# Tuning an antibody against a CBM-cenC domain-containing protein

The target, a CBM-cenC domain-containing protein from Pentapetalae: MEKLPKHDGADKSQNVEQNMISSFSSRATNIIENHDFSQGLHSWHANCCSAFVVPCDASHYKEAASKQAGGYAVVTNRKECWQGLEQDITHRVSPGSMYSVSSCVGVSGPLQGSADILATLKLEYRDSATSYLFVGRTSTSKETWENLEGTFSLSTMPQRAIFYLEGPSSGVDLLIKSVVITCTSPKGAEHVLLLETTISSRILDLRMA

The starting antibody Fv, with heavy (H:) and light (L:) chains each numbered sequentially: VH: QVQLVQSGGGLVKPGGSLRLSCAASGFDIDLFQMSWIRQAPGKGLEWVSDISEKGDITEYADFVKGRLTISRDNVKNSMYLHMNSLRVEDTAVYYCARNHHFIAVWGQGTLVTVSA VL: EIVMTQSPGTLSLSPGETATLSCRASQMEENYSVAWYQQRRGQAPRLLIYGVTVRFTDTPDRFRGSGSGTDFILTISRLEPEDFAVYYCQYSVIKLTTFGQGTKLEIK

Predicted structure:
């Protein structure tokens, strides 16, 4: 039996303190609710499978890291590779904007070589069949936390937009520590900047380039 | 085990009609979009039609416009292709498939032959 | 409409060699998905790769998908006898799914 990852050292590679100087847009709002599972599975749904949250035991010890960690989700009883964990983001995305996805993910169970973990959008339109948009992918060959990254943009507004994480093959559990989706290039960002400059010409606060 | 079992093919004259059936076992089709894909003898795969989980949205390839109708009966766990005004060029093996993110579950194929 | 063109139409190779199969979309789309299928004679198609690069369940690691924009590649390393079959790419965008015409991989 392989052990679940218990170390959140991957979070140090995303240490915001050292990147605050260069990350003006670090204040962009994460559109994912309950992104760290501090509220259990609130806002999340297991897609034809099961899920539960393993709380971070460090939060009971009042460590500095425990403030960041709600825990991680374990997606189990997966009989097919598409079964994973999803969240409706329909009302938090805008067409024409560019979004960046980042997630800390892992696997537990019998691996046959490398395992692929995929970030996908399920898009439902009123006048067409459901579409699936590939957003990002990462691979692992062992029980380690991996960073999954991707980007997406929607040209038209779907009736529903569902973000989900899926893979690996059946019989292997999917582990999710965090999910962050932020807008990196709003539609008309150059026009918004021009409008803000005109209206607030006395205050040169350029939060977006 | 997840599978799709097809029936309903055969020989028909031009202008005729057939109904193809596709029965699912090992899963509930009401959770999935379903597709028909065909393959003329010695030719490649051609998408024919899709149907949404509830059956309220259907899509068709241009070459079948107005002649084929996809439908589903989620209570019977089945999908159908109603074929009318058939032409010789509709001769093909017709596959039903579960279309969820990708097409990994295929029926065994049903031959439809349209000839005078 | 989008046309997927596969090349070559036929590829003759021996076991142990590496096959490179190409699939080109007639126009670039912002949001797309690409899948690759194998079809052996007399059988239904079998999914190998989805999401451009992701191996489906039980797809051997000698199958690799790659590409972006309009150009996509299926690479099959260390060809086995069972790999000699017809391969199709599938391009999916919102409201549209289309297959390439196929590449026949035959034993030399």
């Amino acid at each position: 039996m392989e052990k679940l990852p218990k170390h959140d050292g991957a979070d140090k590679s995303q240490n915001v303190e050292q990147n605050m100087i260069s990350s003006f847009s670090s204040r962009a709002t994460n559109i994912i609710e309950n992104h760290d599972f501090s509220q259990g599975l609130h806002s999340w749904h297991a897609n034809c499978c099961s899920a539960f949250v393993v709380p971070c035991d460090a939060s009971h010890y009042k460590e500095a890291a425990s403030k960041q960690a709600g825990g991680y989700a374990v997606v189990t009883n997966r009989k097919e590779c598409w079964q994973g964990l999803e969240q409706d983001i329909t009302h938090r995305v805008s067409p024409g904007s560019m979004y960046s996805v980042s997630s800390c993910v892992g696997v537990s169970g019998p691996l046959q070589g490398s395992a692929d973990i995929l970030a996908t959008l399920k898009l439902e339109y009123r006048d067409s069949a459901t579409s699936y948009l590939f957003v990002g992918r990462t691979s692992t060959s062992k029980e380690t936390w991996e960073n999954l990254e991707g980007t997406f943009s929607l040209s038209t507004m779907p009736q529903r937009a569902i973000f989900y994480l899926e893979g690996p093959s059946s019989g292997v559990d999917l582990l999710i520590k965090s999910v962050v989706i932020t807008c990196t290039s709003p539609k008309g960002a150059e026009h918004v900047l021009l409008l803000e400059t005109t209206i607030s010409s006395r205050i040169l606060d350029l939060r977006m380039a | 085990q997840v599978q799709l079992v097809q029936s309903g093919g055969g020989l028909v004259k031009p202008g005729g009609s057939l109904r193809l059936s596709c029965a699912a076992s090992g899963f509930d089709i009401d959770l999935f979009q379903m597709s028909w894909i065909r393959q003329a003898p010695g030719k490649g795969l051609e998408w024919v039609s899709d149907i949404s989980e509830k059956g309220d949205i259907t899509e068709y390839a241009d070459f079948v416009k107005g002649r084929l109708t996809i439908s589903r009966d989620n209570v019977k766990n089945s999908m159908y292709l109603h074929m009318n005004s058939l032409r010789v060029e509709d001769t093909a093996v017709y596959y039903c498939a579960r279309n969820h993110h990708f097409i990994a579950v295929w029926g065994q194929g049903t031959l439809v032959t349209v000839s005078a | 409409e989008i046309v997927m063109t596969q090349s070559p139409g036929t590829l003759s190779l021996s076991p142990g060699e590496t096959a490179t199969l190409s699939c080109r979309a007639s126009q670039m789309e912002e949001n797309y998905s690409v899948a690759w299928y194998q079809q052996r004679r007399g059988q239904a198609p079998r999914l190998l790769i989805y999401g451009v690069t992701v191996r489906f369940t039980d797809t051997p690691d000698r199958f690799r998908g790659s590409g972006s924009g309009t150009d996509f590649i299926l690479t099959i390393s260390r060809l086995e006898p069972e790999d000699f079959a017809v391969y199709y790419c599938q391009y999916s965008v919102i409201k549209l799914t289309t297959f390439g015409q196929g590449t026949k991989l035959e034993i030399k």

Every structure and binding effect here is a model's best guess, not a measurement.

## 1. What do L:Y50F, L:R55Y and L:K95S do?

Prediction: They are severely damaging, and the starting design remains the baseline.

Framework residue L:Tyr50 packs on Leu118 (unprefixed residues are the target's), L:Lys95 in CDR-L3 on Ser128, and L:Arg55 in CDR-L2 grazes Ser114 and Asp116. The changes remove a hydroxyl and two positive charges, but the variant cannot be placed reliably, so the cause is unclear.

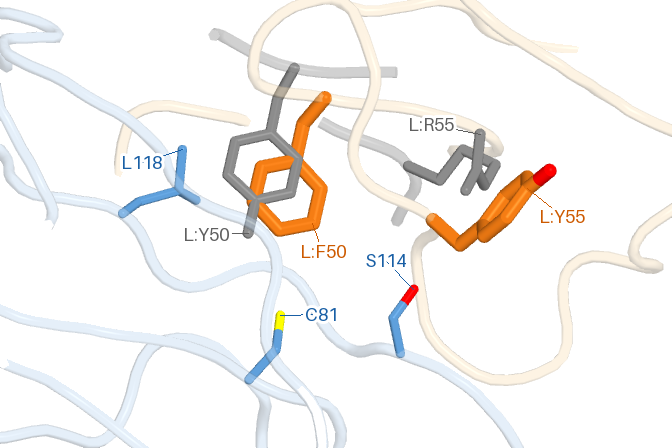
L:Y50F and L:R55Y near Cys81, Ser114 and Leu118, with old side chains gray, new ones orange and target residues blue. In every panel, a dashed line is a polar contact in that particular model; the description keeps to bonds found in a majority of the models.

## 2. How do L:E30F and L:S33N fare in CDR-L1?

Prediction: This variant binds more tightly and becomes the baseline.

L:Ser33 only brushes Tyr132, whereas L:Asn33 hydrogen-bonds to the backbone of Tyr132 and Phe134. The longer amide plausibly suits this strand's exposed backbone. L:Phe30 gives up the glutamate's hydrogen bond to Ser153 and finds no steady partner. The binder also shifts, bringing H:His101 and H:Phe102 onto Phe134, so neither change earns sole credit.

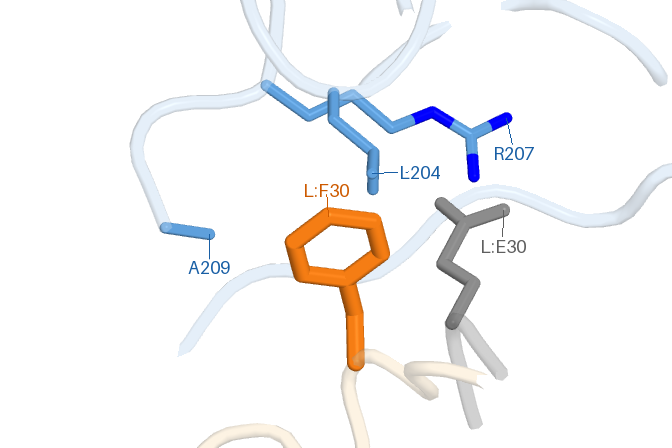
L:E30F near Leu204, Arg207 and Ala209, with the old binder overlaid on the new pose.

## 3. What about L:N31L with L:V93I?

Prediction: Both are tolerated, with no gain, so the baseline stands.

In CDR-L1, leucine loses L:Asn31's faint contact with Leu133 and Phe134. In CDR-L3, isoleucine packs on Leu133 just as valine does. The added hydrophobic bulk apparently finds nothing new to cover.

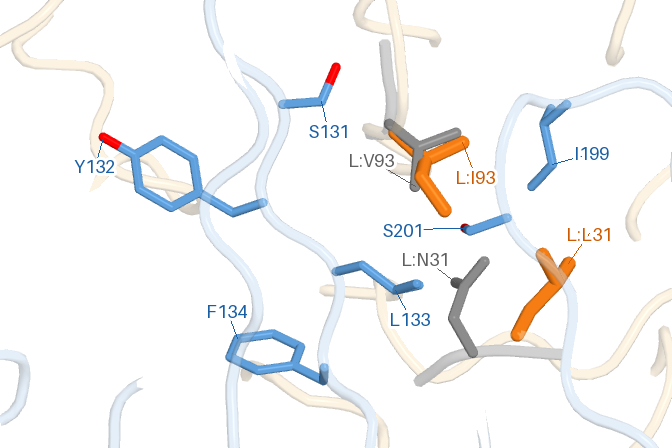
L:V93I and L:N31L near Ser131, Tyr132, Leu133 and Phe134.

## 4. What happens with H:H101G, L:N31E and L:K95G?

Prediction: Binding is about the same, and the changes are set aside.

H:His101 in CDR-H3 packs on Tyr132 and Phe134 and hydrogen-bonds to Tyr164, while glycine keeps only a trace of the packing. L:Glu31 settles against Leu133, and position L:95 stays marginal. The shifted pose adds a salt bridge from H:Glu53 to Lys122, though near the like-charged Glu124. Gains may offset losses, or the histidine may be dispensable.

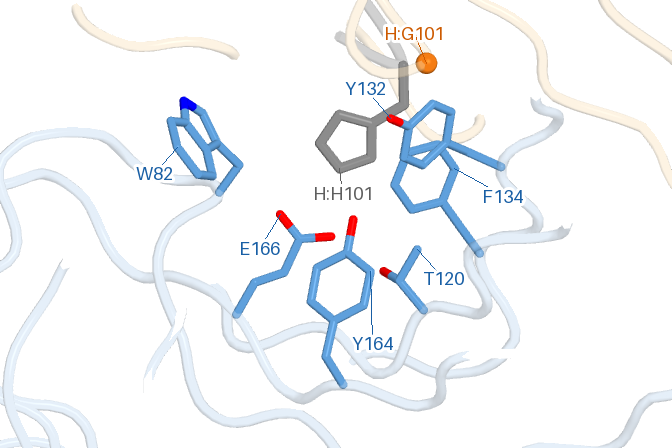
H:H101G near Tyr132, Phe134 and Tyr164.

## 5. How does the pair H:H100V and L:Y32I perform?

Prediction: It binds more weakly and is dropped.

H:His100 in CDR-H3 packs on Trp82 and Tyr132 and hydrogen-bonds to the latter, but valine keeps only Trp82. L:Tyr32 in CDR-L1 lies on Phe134, Val135 and Arg137, with a backbone-to-backbone hydrogen bond to Phe134, which isoleucine merely grazes. Both rings seem to cover surface that branched side chains cannot.

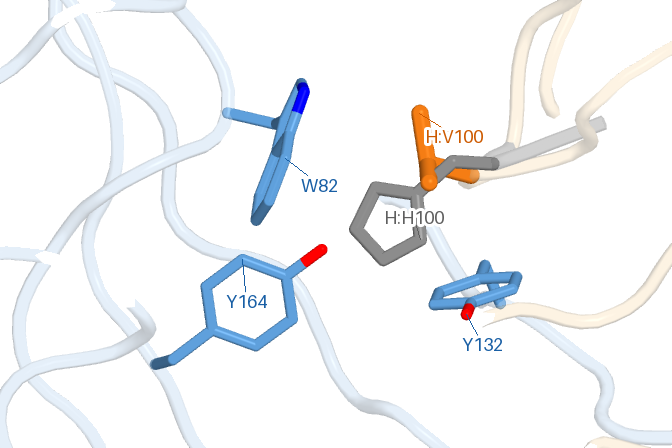
H:H100V near Trp82, Tyr132 and Tyr164.

## 6. Where do H:E59L and H:H101N lead?

Prediction: The pair is tolerated, and the baseline stays.

H:Glu59 in CDR-H2 packs on Ser128 and hydrogen-bonds to the Ala129 backbone, whereas leucine simply rests on Ala129. H:Asn101 keeps Tyr132 but loses Phe134 and the bond to Tyr164. Neither lost hydrogen bond looks essential.

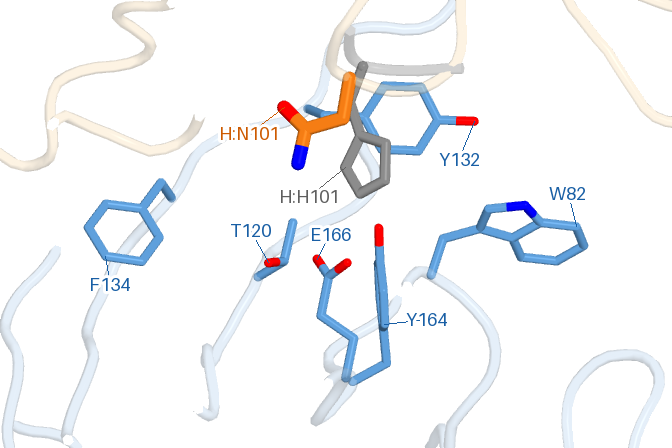
H:H101N near Tyr132, Phe134 and Tyr164.

## 7. What comes of H:D30S with H:H101G?

Prediction: The combination is advantageous and forms the new baseline.

Position H:30 in CDR-H1 has no lasting target contact as either residue, and H:Gly101 again sheds most of the histidine's contacts. As the pose adjusts, L:Asn33 gains packing on Phe134 and L:Tyr50 loses it. These contacts do not explain the gain. Glycine may let the loop relax, but it brings no net benefit alongside the other changes in variant 4.

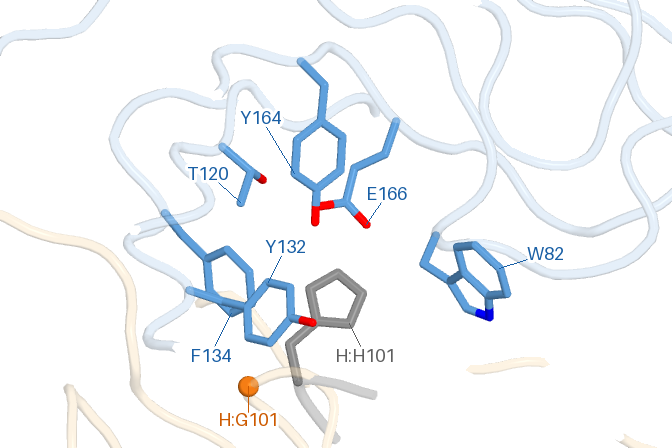
H:H101G near Trp82, Tyr132, Phe134 and Tyr164.

## 8. What is the effect of H:H100L and L:V54R?

Prediction: Binding weakens, so neither is kept.

Like valine earlier, H:Leu100 holds Trp82 but loses Tyr132. In CDR-L2, L:Arg54 preserves valine's packing on Asp116 and Leu118 and adds a hydrogen bond to the Asp116 backbone, but puts its positive charge near Arg78. The salt bridge from H:Arg98 to Glu80 also disappears. Repulsion and lost contacts could both contribute.

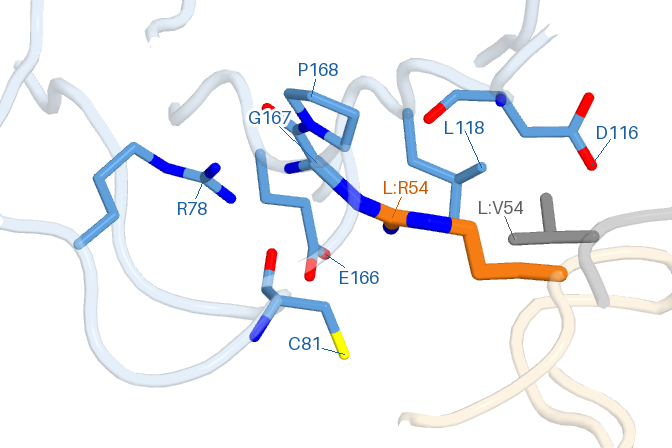
L:V54R near Arg78, Asp116 and Leu118.

## 9. How does CDR-L3 respond to L:V93F and L:K95E?

Prediction: The changes are damaging, and the baseline holds.

L:Phe93 only skims Ser131, losing valine's slight contact with Leu133. L:Glu95 still packs on Ser128 and adds a hydrogen bond to Ser131 through its backbone. However, the binder moves, and L:Tyr32 and L:Asn33 lose their packing on Phe134, which probably outweighs the new bond.

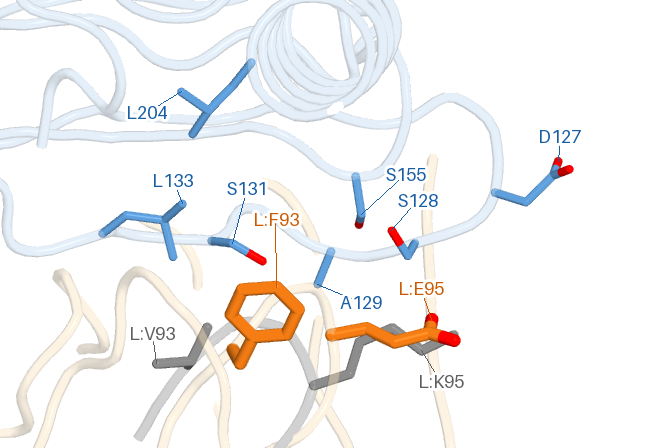
L:K95E and L:V93F near Ser128, Ser131 and Leu133.

## 10. What do H:F102V, L:V34L and L:G51S bring?

Prediction: The variant binds more tightly, and all three enter the baseline.

In CDR-H3, H:Val102 keeps the phenylalanine's contact with Phe134 but releases Cys81. In CDR-L2, L:Ser51 packs on Phe134, which glycine only brushes, and L:Tyr50 returns to that ring too. Position L:34 in CDR-L1 has no steady contact before or after. A snugger fit around Phe134 is a plausible explanation, though no single change is isolated.

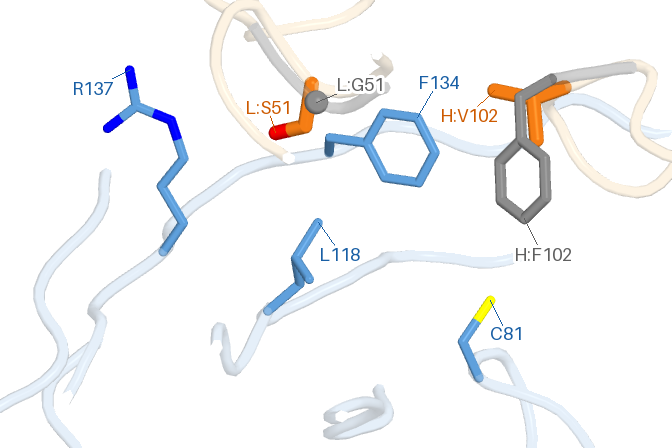
H:F102V and L:G51S near Cys81, Leu118, Phe134 and Arg137.

## 11. How do H:Q33N, L:Y50E and L:F56I play out?

Prediction: Binding is much weaker, and the variant is discarded.

H:Gln33 in CDR-H1 packs on Thr130 and hydrogen-bonds to its backbone, while the shorter asparagine keeps a hydrogen bond without the packing. L:Glu50 loses the tyrosine's hold on Leu118 and Phe134, a greasy patch ill suited to a charge. In CDR-L2, L:Ile56 loses the phenylalanine's contact with Cys81. L:Tyr32 and H:Val102 also slip off Phe134, suggesting that much of the hydrophobic interface comes undone.

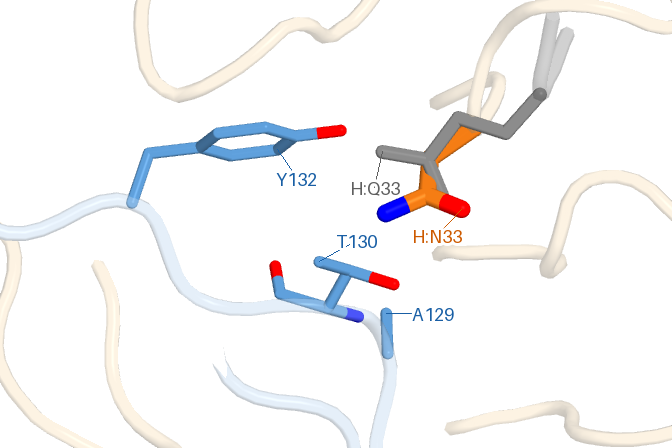
H:Q33N near Ala129, Thr130 and Tyr132.

## 12. What follows from H:G101L and L:V52D?

Prediction: The pair proves damaging and is left behind.

H:Leu101 adds packing on Tyr132. In CDR-L2, L:Asp52 might complement Arg137, yet it stays as peripheral as the valine, with no salt bridge. Meanwhile, H:Val102 loses Phe134, and L:Tyr32 stops packing on Phe134 and Val135. That looks like a poor trade.

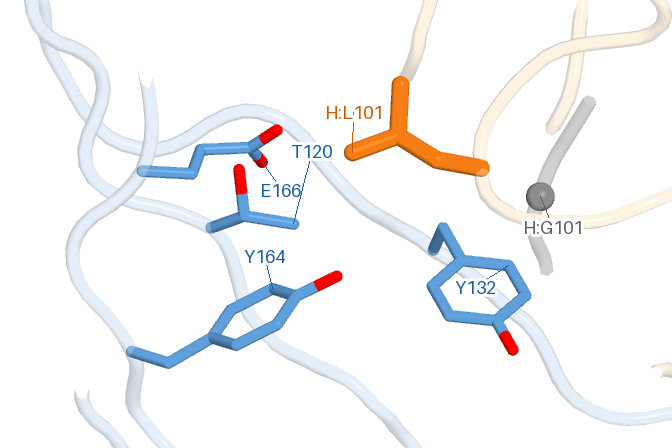
H:G101L near Thr120, Tyr132, Tyr164 and Glu166.

## 13. What about H:I57V and L:S51G?

Prediction: Binding is essentially unchanged, so the baseline keeps isoleucine and serine.

In CDR-H2, H:Val57 packs on Ser128 as isoleucine does. L:Gly51 exchanges packing on Phe134 for a hydrogen bond from its backbone to Arg137, and L:Thr53 gains packing on that arginine. Serine therefore seems unlikely to explain the gain in variant 10 by itself.

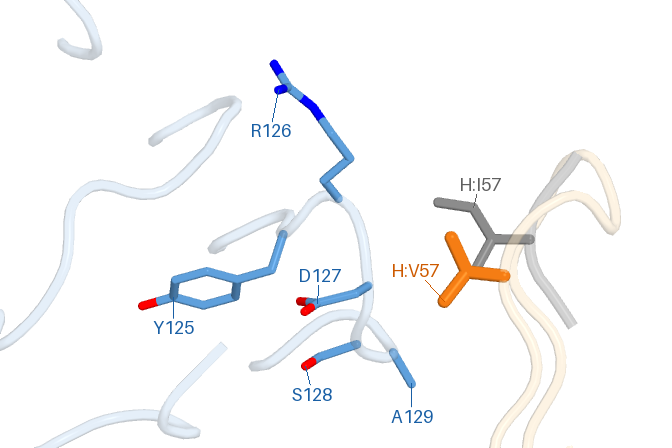
H:I57V near Arg126, Ser128 and Ala129.

## 14. What results from H:F32A, L:N31F and L:Y32I?

Prediction: They are highly damaging, and none is adopted.

In the baseline, H:Phe32 in CDR-H1 packs on Trp82, L:Asn31 on Leu133, and L:Tyr32 along the stretch from Phe134 to Arg137. The variant has no trustworthy pose to inspect. Removing two aromatic anchors is a likely cause, consistent with variant 5, which also carries L:Y32I.

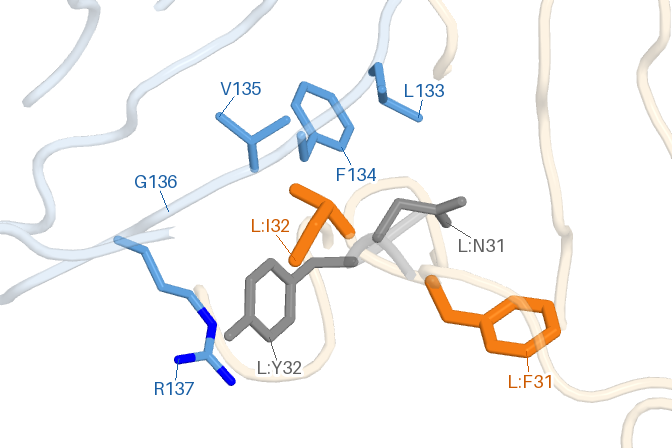
L:Y32I and L:N31F near Leu133 through Arg137, with the variant overlaid on the baseline pose.

## 15. How do L:N33L, L:F56W and L:I94L fare?

Prediction: This variant binds far more weakly, leaving the baseline in place.

Leucine's side chain cannot make L:Asn33's hydrogen bonds to the Tyr132 and Phe134 backbone. Tryptophan enlarges the L:56 ring that rests on Cys81, while L:Ile94 in CDR-L3 has no steady contact to lose. The asparagine's loss is a natural suspect, but without a dependable pose this is conjecture.

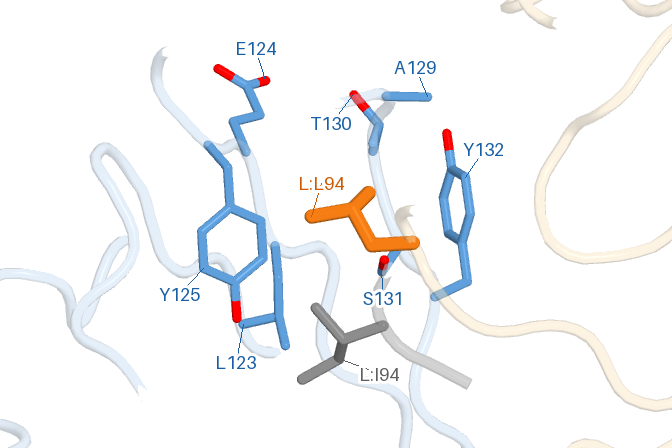
L:I94L near Tyr125, Thr130 and Ser131, with the variant overlaid on the baseline pose.

## What this target wants from a binder

The best design is variant 10, which carries H:D30S, H:H101G, H:F102V, L:E30F, L:S33N, L:V34L and L:G51S. It has a confidently modelled interface and is predicted to bind far more tightly than the start.

Its sequence: VH: QVQLVQSGGGLVKPGGSLRLSCAASGFDISLFQMSWIRQAPGKGLEWVSDISEKGDITEYADFVKGRLTISRDNVKNSMYLHMNSLRVEDTAVYYCARNHGVIAVWGQGTLVTVSA VL: EIVMTQSPGTLSLSPGETATLSCRASQMEFNYNLAWYQQRRGQAPRLLIYSVTVRFTDTPDRFRGSGSGTDFILTISRLEPEDFAVYYCQYSVIKLTTFGQGTKLEIK

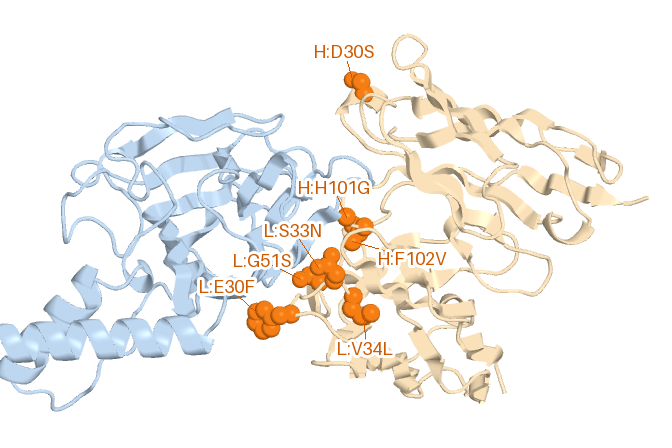
The final complex, with the target pale blue, the binder pale orange and side chains that differ from the start as orange spheres.

The predictions favor a close fit along the target strand from Tyr132 to Arg137, especially around Phe134. That means an aromatic at L:32, an amide at L:33 to bond with the backbone, tyrosine at L:50 to span Leu118 and Phe134, and compact residues at H:101, H:102 and L:51.

Around that core, the favored design keeps rings at H:32 for Trp82, H:100 for Trp82 and Tyr132, and L:56 for Cys81. H:Gln33 bonds to Thr130, while H:Arg98 and H:Glu53 form salt bridges with Glu80 and Lys122. Positions H:57, H:59 and L:31 appear more forgiving.

The predictions argue against replacing those rings with aliphatic side chains, placing an acid on the Leu118 patch or a positive charge beside Arg78, and gaining contacts at the expense of Phe134. Because every variant combines changes, these preferences are inferences about each position.